User: The target is a probable nicotinate-nucleotide adenylyltransferase from an Armatimonadota bacterium: MRRIGILGGTFDPPHLGHLWVAEGAVELLGLDRVFFVPNRSPVHRSDVVANAEDRYAMVLLATADNPAFRVSREELDREGPSYSVDTVAAFRRRYPHAELFFIAGADEAADLSTWKDVDRLLSMCRFVAAPRQGAEADAKAHPRVEVLPMDPIAVSATDVRARLESGRSVRYRVPDAVARYIDSHGLYRKPGNGQHT

The starting binder is a nanobody: QVQLQESGGGLVQPGGSLTLSCAASGYTFSDYDMGWFRQAPGKENEGVAAISSSGSYTTYADSVKGRFTISRDNAKDTVYLRMNSLKPEDTAIYYCASDASVSLRGGYYDYWGQGTQVTVSS

The predicted pose of the binder on its target:
């Protein structure tokens, strides 16, 4: 039976925290592959800095060297809000007999009961929370959440964007190929940042 | 059972054109990404072009950019590779492949066709 992970996110930009979680899930759950699924328009955020195609290109670069990692356009090619239930439904159609694992951060998992069509979502997949500092108890608030027994690393897209805006290094926070893409496309660097430095 | 069948190969002169087709059956074609790969004599399999399930995203090997065009017709369950300005180094067996990933990496694809020979004589 095929075992397939689904890791949704904005990936603005993708970073080693995302790769760390995905690789840990492969090992701990015995996954055959993990699909990184960049959203088109995140439900919980008003401002996304890089456009959807740039984020997709960066995820392709970030995952290129791992044979277990895949990148899906499912949410990018779907109009409207990026609801996880619709994404999982699409993967269930493609893999009718696979065991599907939806991988989310522990902070996101803490609010699982508020997600659109949560009962339908959980009927199609196992919901797995990646640990982060201080969030594990909150993630277990929903009885269907399974917490991955792995250590977190302290990398976030918010910190990466802040470092880029201030001209600080992102080495070992994002893959070098992603950093080169960011630089050559002028992402996360604004003239307003130059006013402060 | 998933089956992919390539067609349209043959012998062509340098500078000529050829269009390959790959007919898919045994699954819901429109849910899958498709790739074209080739293997020249004595060479390793290499990715040529790939296309997303909707057709919204394509990628090409540097060696074929501007000469080859991948396309798909989801109503006919068929993916195409139009090859223009053919060169002797394009001589190879061409394979179509199917998965839920747009990649030029052959190891990412679960389903493969039997191949069709393309020969470009110098």

Where do they meet?

Expert: The target site spans helices (Y56, L60, A64, D77, R93, R94), strands (R33, F35, F69, R70) and loops (R2, N66, R73, Y95). All three nanobody CDRs take part. Numbering is sequential along each chain, not by an antibody scheme. All structures and outcomes here are computed, not measured in a lab. Each design is compared with the reference, the best so far.

User: Does Y32→F in the binder's CDR1 favour binding or disfavour it?

Expert: It is predicted to favour it, and this design becomes the reference. Y32 hydrogen-bonds to the backbone of target R94, whereas F32 rests against that residue. Nonpolar contact may suit this spot better than a hydroxyl.

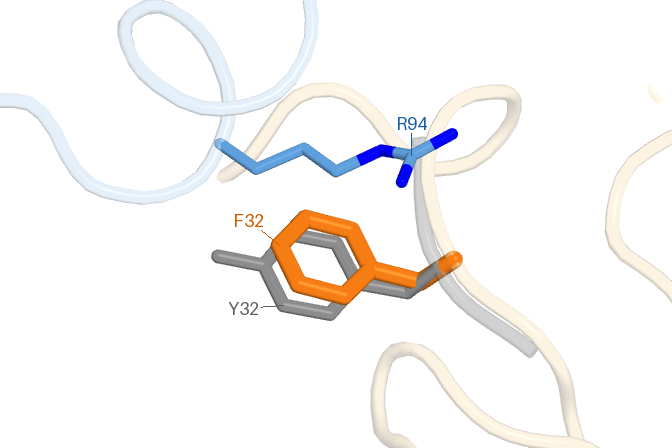
Y32→F beside target R94, with the old side chain gray, the new one orange and target residues blue. Here and below, any dashes link polar atoms that lie close in one sampled model; the text follows the consensus of the predictions, so the two can differ.

User: What's G106→R in CDR3 likely to do to binding?

Expert: Likely enhance it, so the reference now includes R106. Neither residue keeps a steady hold on the target, and salt bridges from binder D99 to target R70 and binder R105 to target D65 disappear. The contacts don't explain the gain.

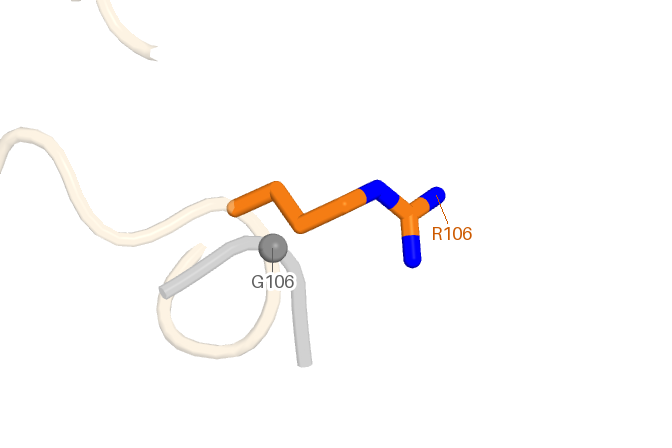
G106→R, with no target residue near enough to draw.

User: Does Y57→S in CDR2 retain, exceed or fall short of the reference's binding?

Expert: It falls far short in the prediction. Y57 lies against target Y56 and R73, and with serine the binder cannot be placed reliably. Serine is probably too small to replace the ring.

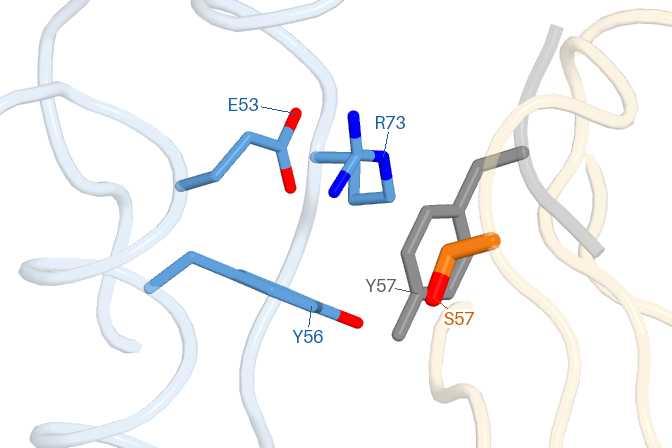
Y57→S with target E53, Y56 and R73.

User: In the model, does D31→Q in CDR1 tighten or loosen the complex?

Expert: It loosens it greatly. Glutamine keeps the backbone hydrogen bond to target R94 but loses aspartate's salt bridge to target R93. Binder D99 also parts from target R33. New contacts from binder A100 and Y108 don't compensate, suggesting that the charge matters.

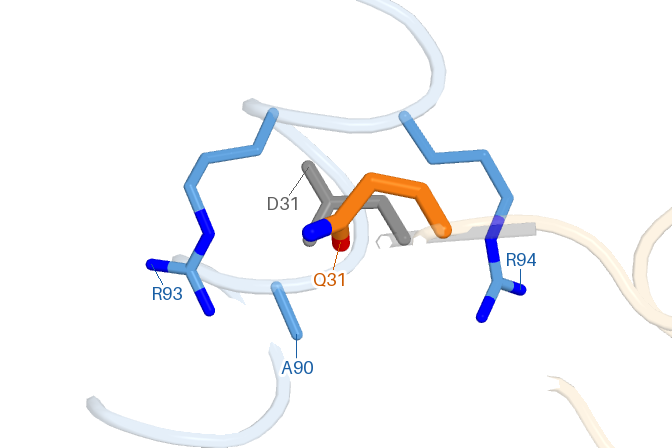
D31→Q with target A90, R93 and R94.

User: After Y57→E, does the binder attach better than before?

Expert: No, it is expected to attach far less well. The ring's contacts with target Y56 and R73 give way to an uncertain placement. Glutamate could in principle pair with that arginine, but charge seems no substitute for an aromatic surface.

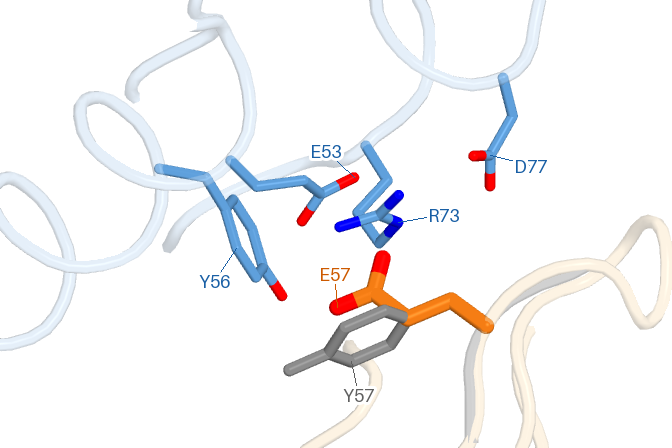
Y57→E laid onto the reference pose, with target E53, Y56, R73 and D77.

User: Explain briefly how V102→F in CDR3 changes binding.

Expert: It sharply erodes predicted binding. Valine only grazes target Y56 and R73, and phenylalanine leaves no dependable pose. There may be no room for a ring here.

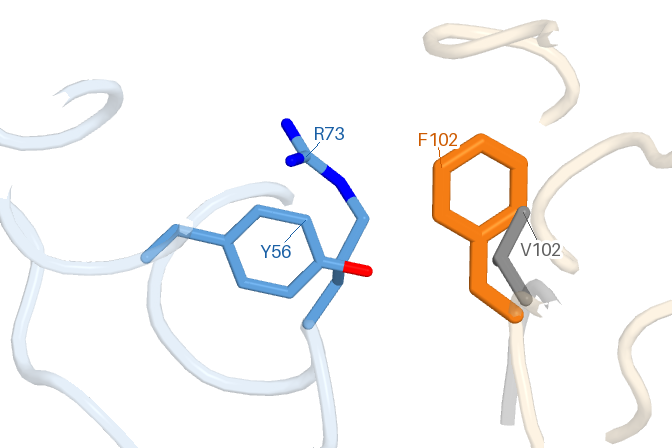
V102→F laid onto the reference pose, with target Y56 and R73.

User: Is Y108→D in CDR3 favourable for binding or unfavourable?

Expert: Strongly favourable in the model, making this the new reference. Tyrosine leans on target R70; aspartate keeps that contact and adds a salt bridge, plausibly the main gain. Binder D99 gains a hydrogen bond to target Y95, and binder R105 reaches the backbone of target N66 and F69, although binder S101 loses its bond to the backbone of target V71.

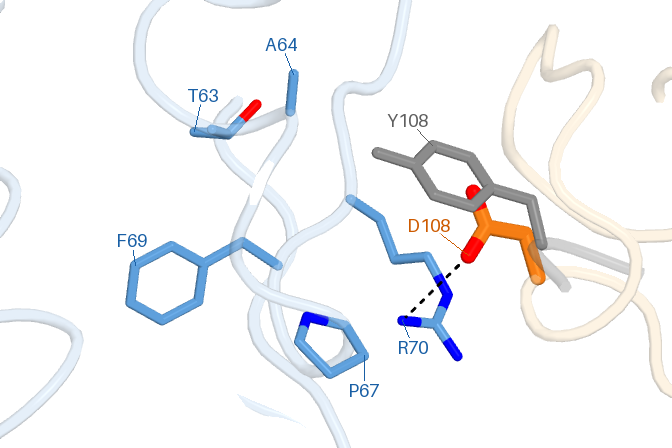
Y108→D with target T63, A64, P67, F69 and R70.

User: What's the likely effect of D110→E in CDR3?

Expert: Likely next to nothing, and the reference keeps D110. Aspartate forms salt bridges with target R2 and R33, glutamate only with R2. The second bridge seems dispensable here.

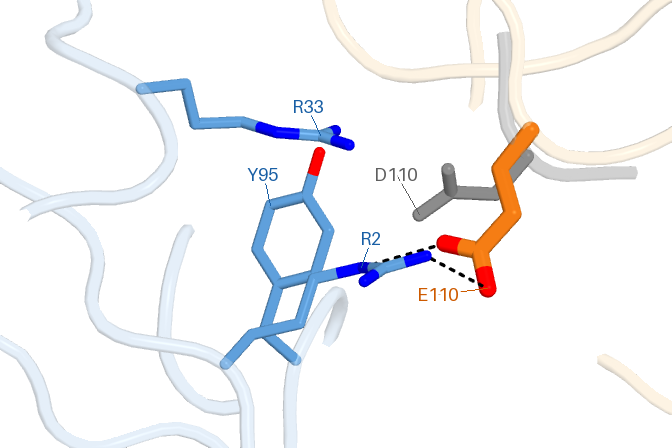
D110→E with target R2, R33 and Y95.

User: Determine whether Y57→R matches, beats or trails the reference.

Expert: Its computed binding trails far behind. Tyrosine's fit against target Y56 and R73 is lost, and no convincing pose emerges. Repulsion from R73 could contribute, but serine and glutamate fare badly too, so the missing ring is the simpler explanation.

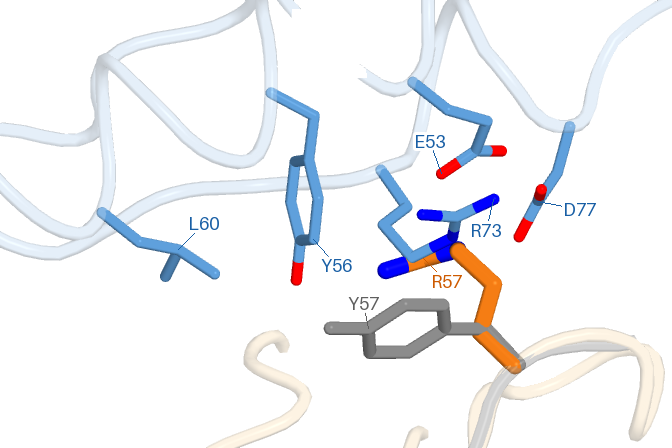
Y57→R laid onto the reference pose, with target E53, Y56, L60, R73 and D77.

User: Does G107→Q in CDR3 make the modelled complex tighter or looser?

Expert: Much looser. Glycine's backbone hydrogen-bonds to target R70, while glutamine merely brushes target R33 and R70. Binder R105 also loses its bonds to the backbone of target A64, N66 and F69. A side chain here may distort the loop.

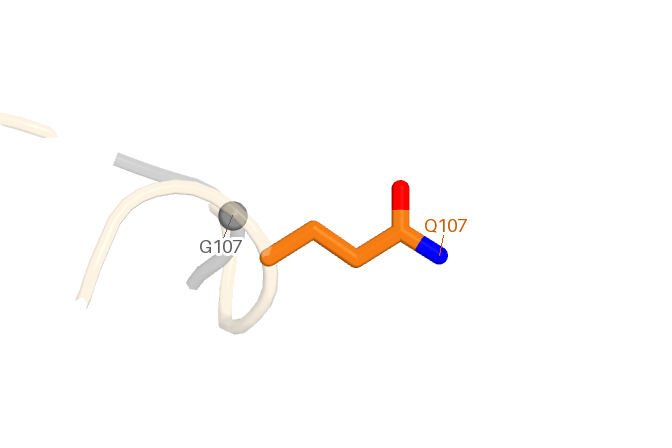
G107→Q, with no target residue within drawing range.

User: Does the binder hold on better with S101→D in CDR3?

Expert: No, it is predicted to hold on far less well. Serine has only glancing contact with target F35, R70 and V71. Aspartate sits against F35 and R70 and forms a salt bridge with the latter, so the contacts alone don't explain the drop. Placing a charge against a nonpolar ring may be costly.

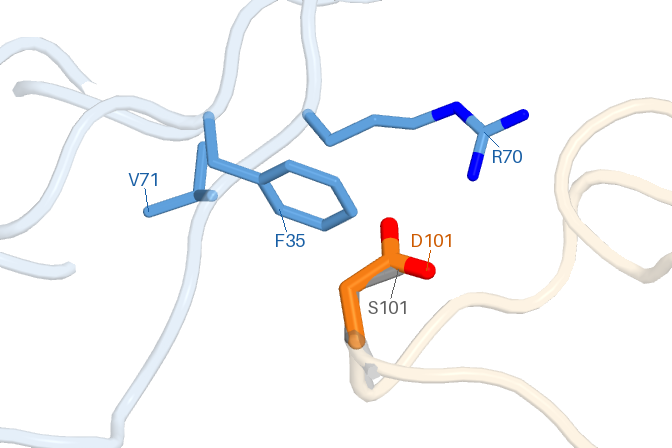
S101→D with target F35, R70 and V71.

User: How does D99→Y in CDR3 alter binding?

Expert: It erodes modelled binding severely. Aspartate's salt bridge to target R33 and hydrogen bond to target Y95 are traded for contact with target R70, and binder G107 loses its bond to R70. A bulky, neutral ring seems ill suited to this polar network.

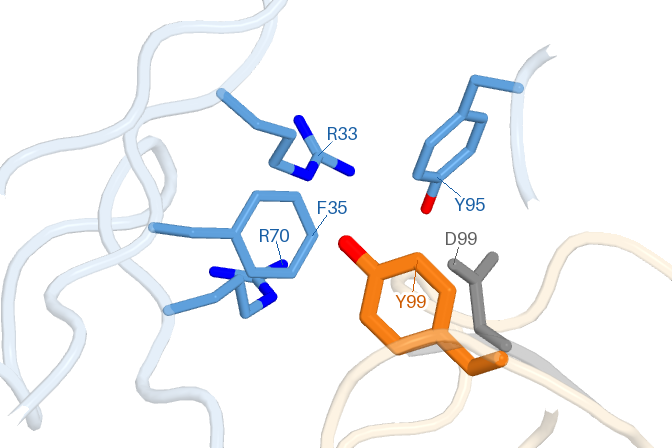
D99→Y with target R33, F35, R70 and Y95.

User: Does G107→I work for binding or against it?

Expert: Against it, by the prediction. Glycine's bond to target R70 goes, isoleucine finds no lasting contact, and the pose shifts. CDR2 gains contacts with target L60, R73 and D77, but binder F32 leaves target R94 and binder D99 leaves target R33 and Y95. Again, the loop appears to need glycine's compactness or flexibility.

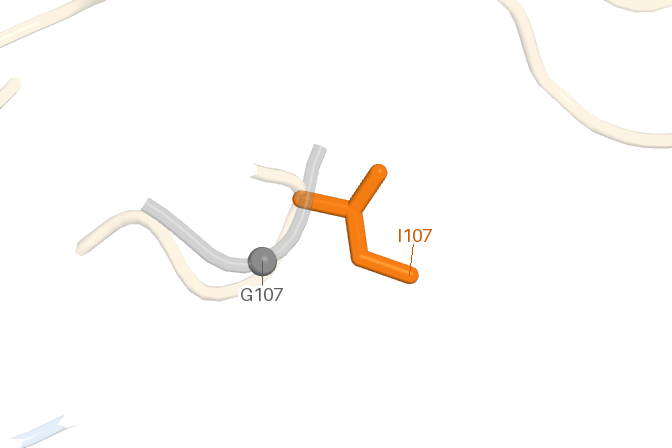
G107→I with the old binder laid onto the new pose and no target residue close enough to show.

User: What is D108→S likely to do?

Expert: Likely diminish binding a great deal. Aspartate's packing and salt bridge with target R70 shrink to a backbone hydrogen bond. Among other rearrangements, binder D99 switches from target R33 to R70, which apparently cannot replace the lost pairing.

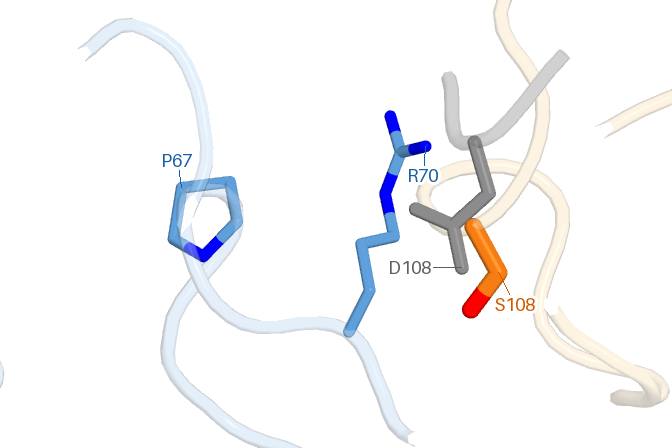
D108→S with target P67 and R70.

User: Does A100→G in CDR3 keep, surpass or fall below the reference's binding?

Expert: It is computed to fall far below. Alanine nestles against target F35 and Y95, whereas glycine hardly reaches target F35 and R70. Binder D99 swaps target R33 for R2, and binder R105 lets go of target N66 and F69. The methyl group probably fills a small hydrophobic space and steadies the loop.

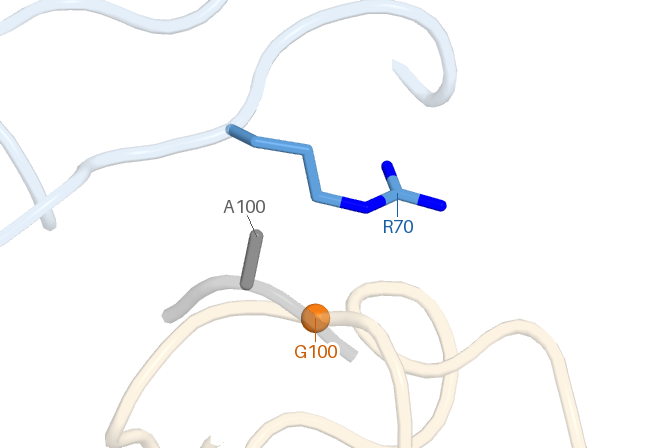
A100→G with the old binder laid onto the new pose, beside target R70.

User: In the model, is the complex tightened or loosened by D108→T?

Expert: Loosened considerably. Like serine, threonine offers target R70 a backbone hydrogen bond in place of the salt bridge. The pose shifts, and despite added CDR1 and CDR2 contacts, binder A100 leaves target F35 and Y95. This again points to the value of a negative charge at 108.

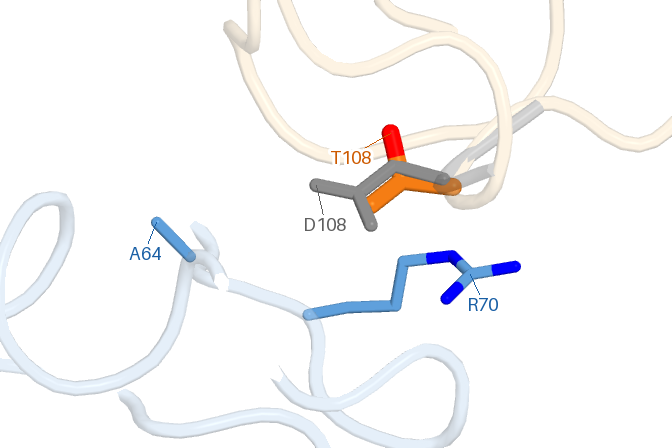
D108→T with the old binder laid onto the new pose, beside target A64 and R70.

User: Which design is best overall?

Expert: The one carrying Y32→F, G106→R and Y108→D. Its interface is confidently modelled, and it is predicted to bind far better than the starting nanobody: QVQLQESGGGLVQPGGSLTLSCAASGYTFSDFDMGWFRQAPGKENEGVAAISSSGSYTTYADSVKGRFTISRDNAKDTVYLRMNSLKPEDTAIYYCASDASVSLRRGDYDYWGQGTQVTVSS

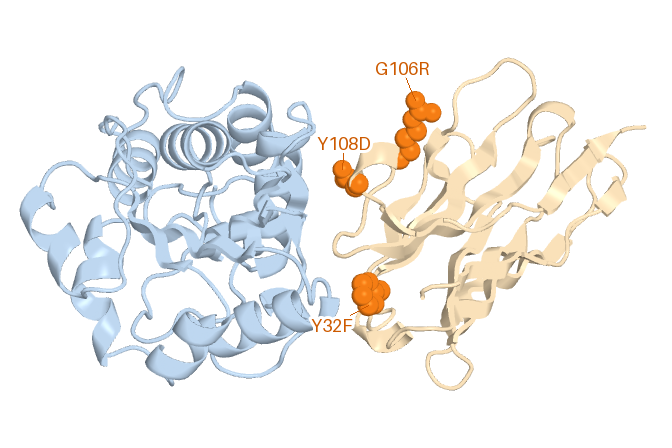
The final complex, with the target pale blue, the binder pale orange and side chains that differ from the start as orange spheres.

User: What does this target want from a binder?

Expert: The predictions favour well-placed acids facing its arginines: binder D31 at target R93, D99 at target R33, and D108 at target R70. At binder 110, either aspartate or glutamate serves for target R2.

They also favour nonpolar contact, with binder F32 on target R94, Y57 on target Y56 and R73, and little A100 on target F35 and Y95. Binder G107 seems to preserve a loop shape that lets neighbouring R105 bond to the target backbone. Arginine is preferred to glycine at binder 106, for unclear reasons.

In the binder, the predictions argue against neutralising 31, 99 or 108, removing the ring at 57 or the methyl at 100, and adding bulk at 102 or 107. They also disfavour aspartate at 101, so an extra salt bridge is no guarantee of a better design.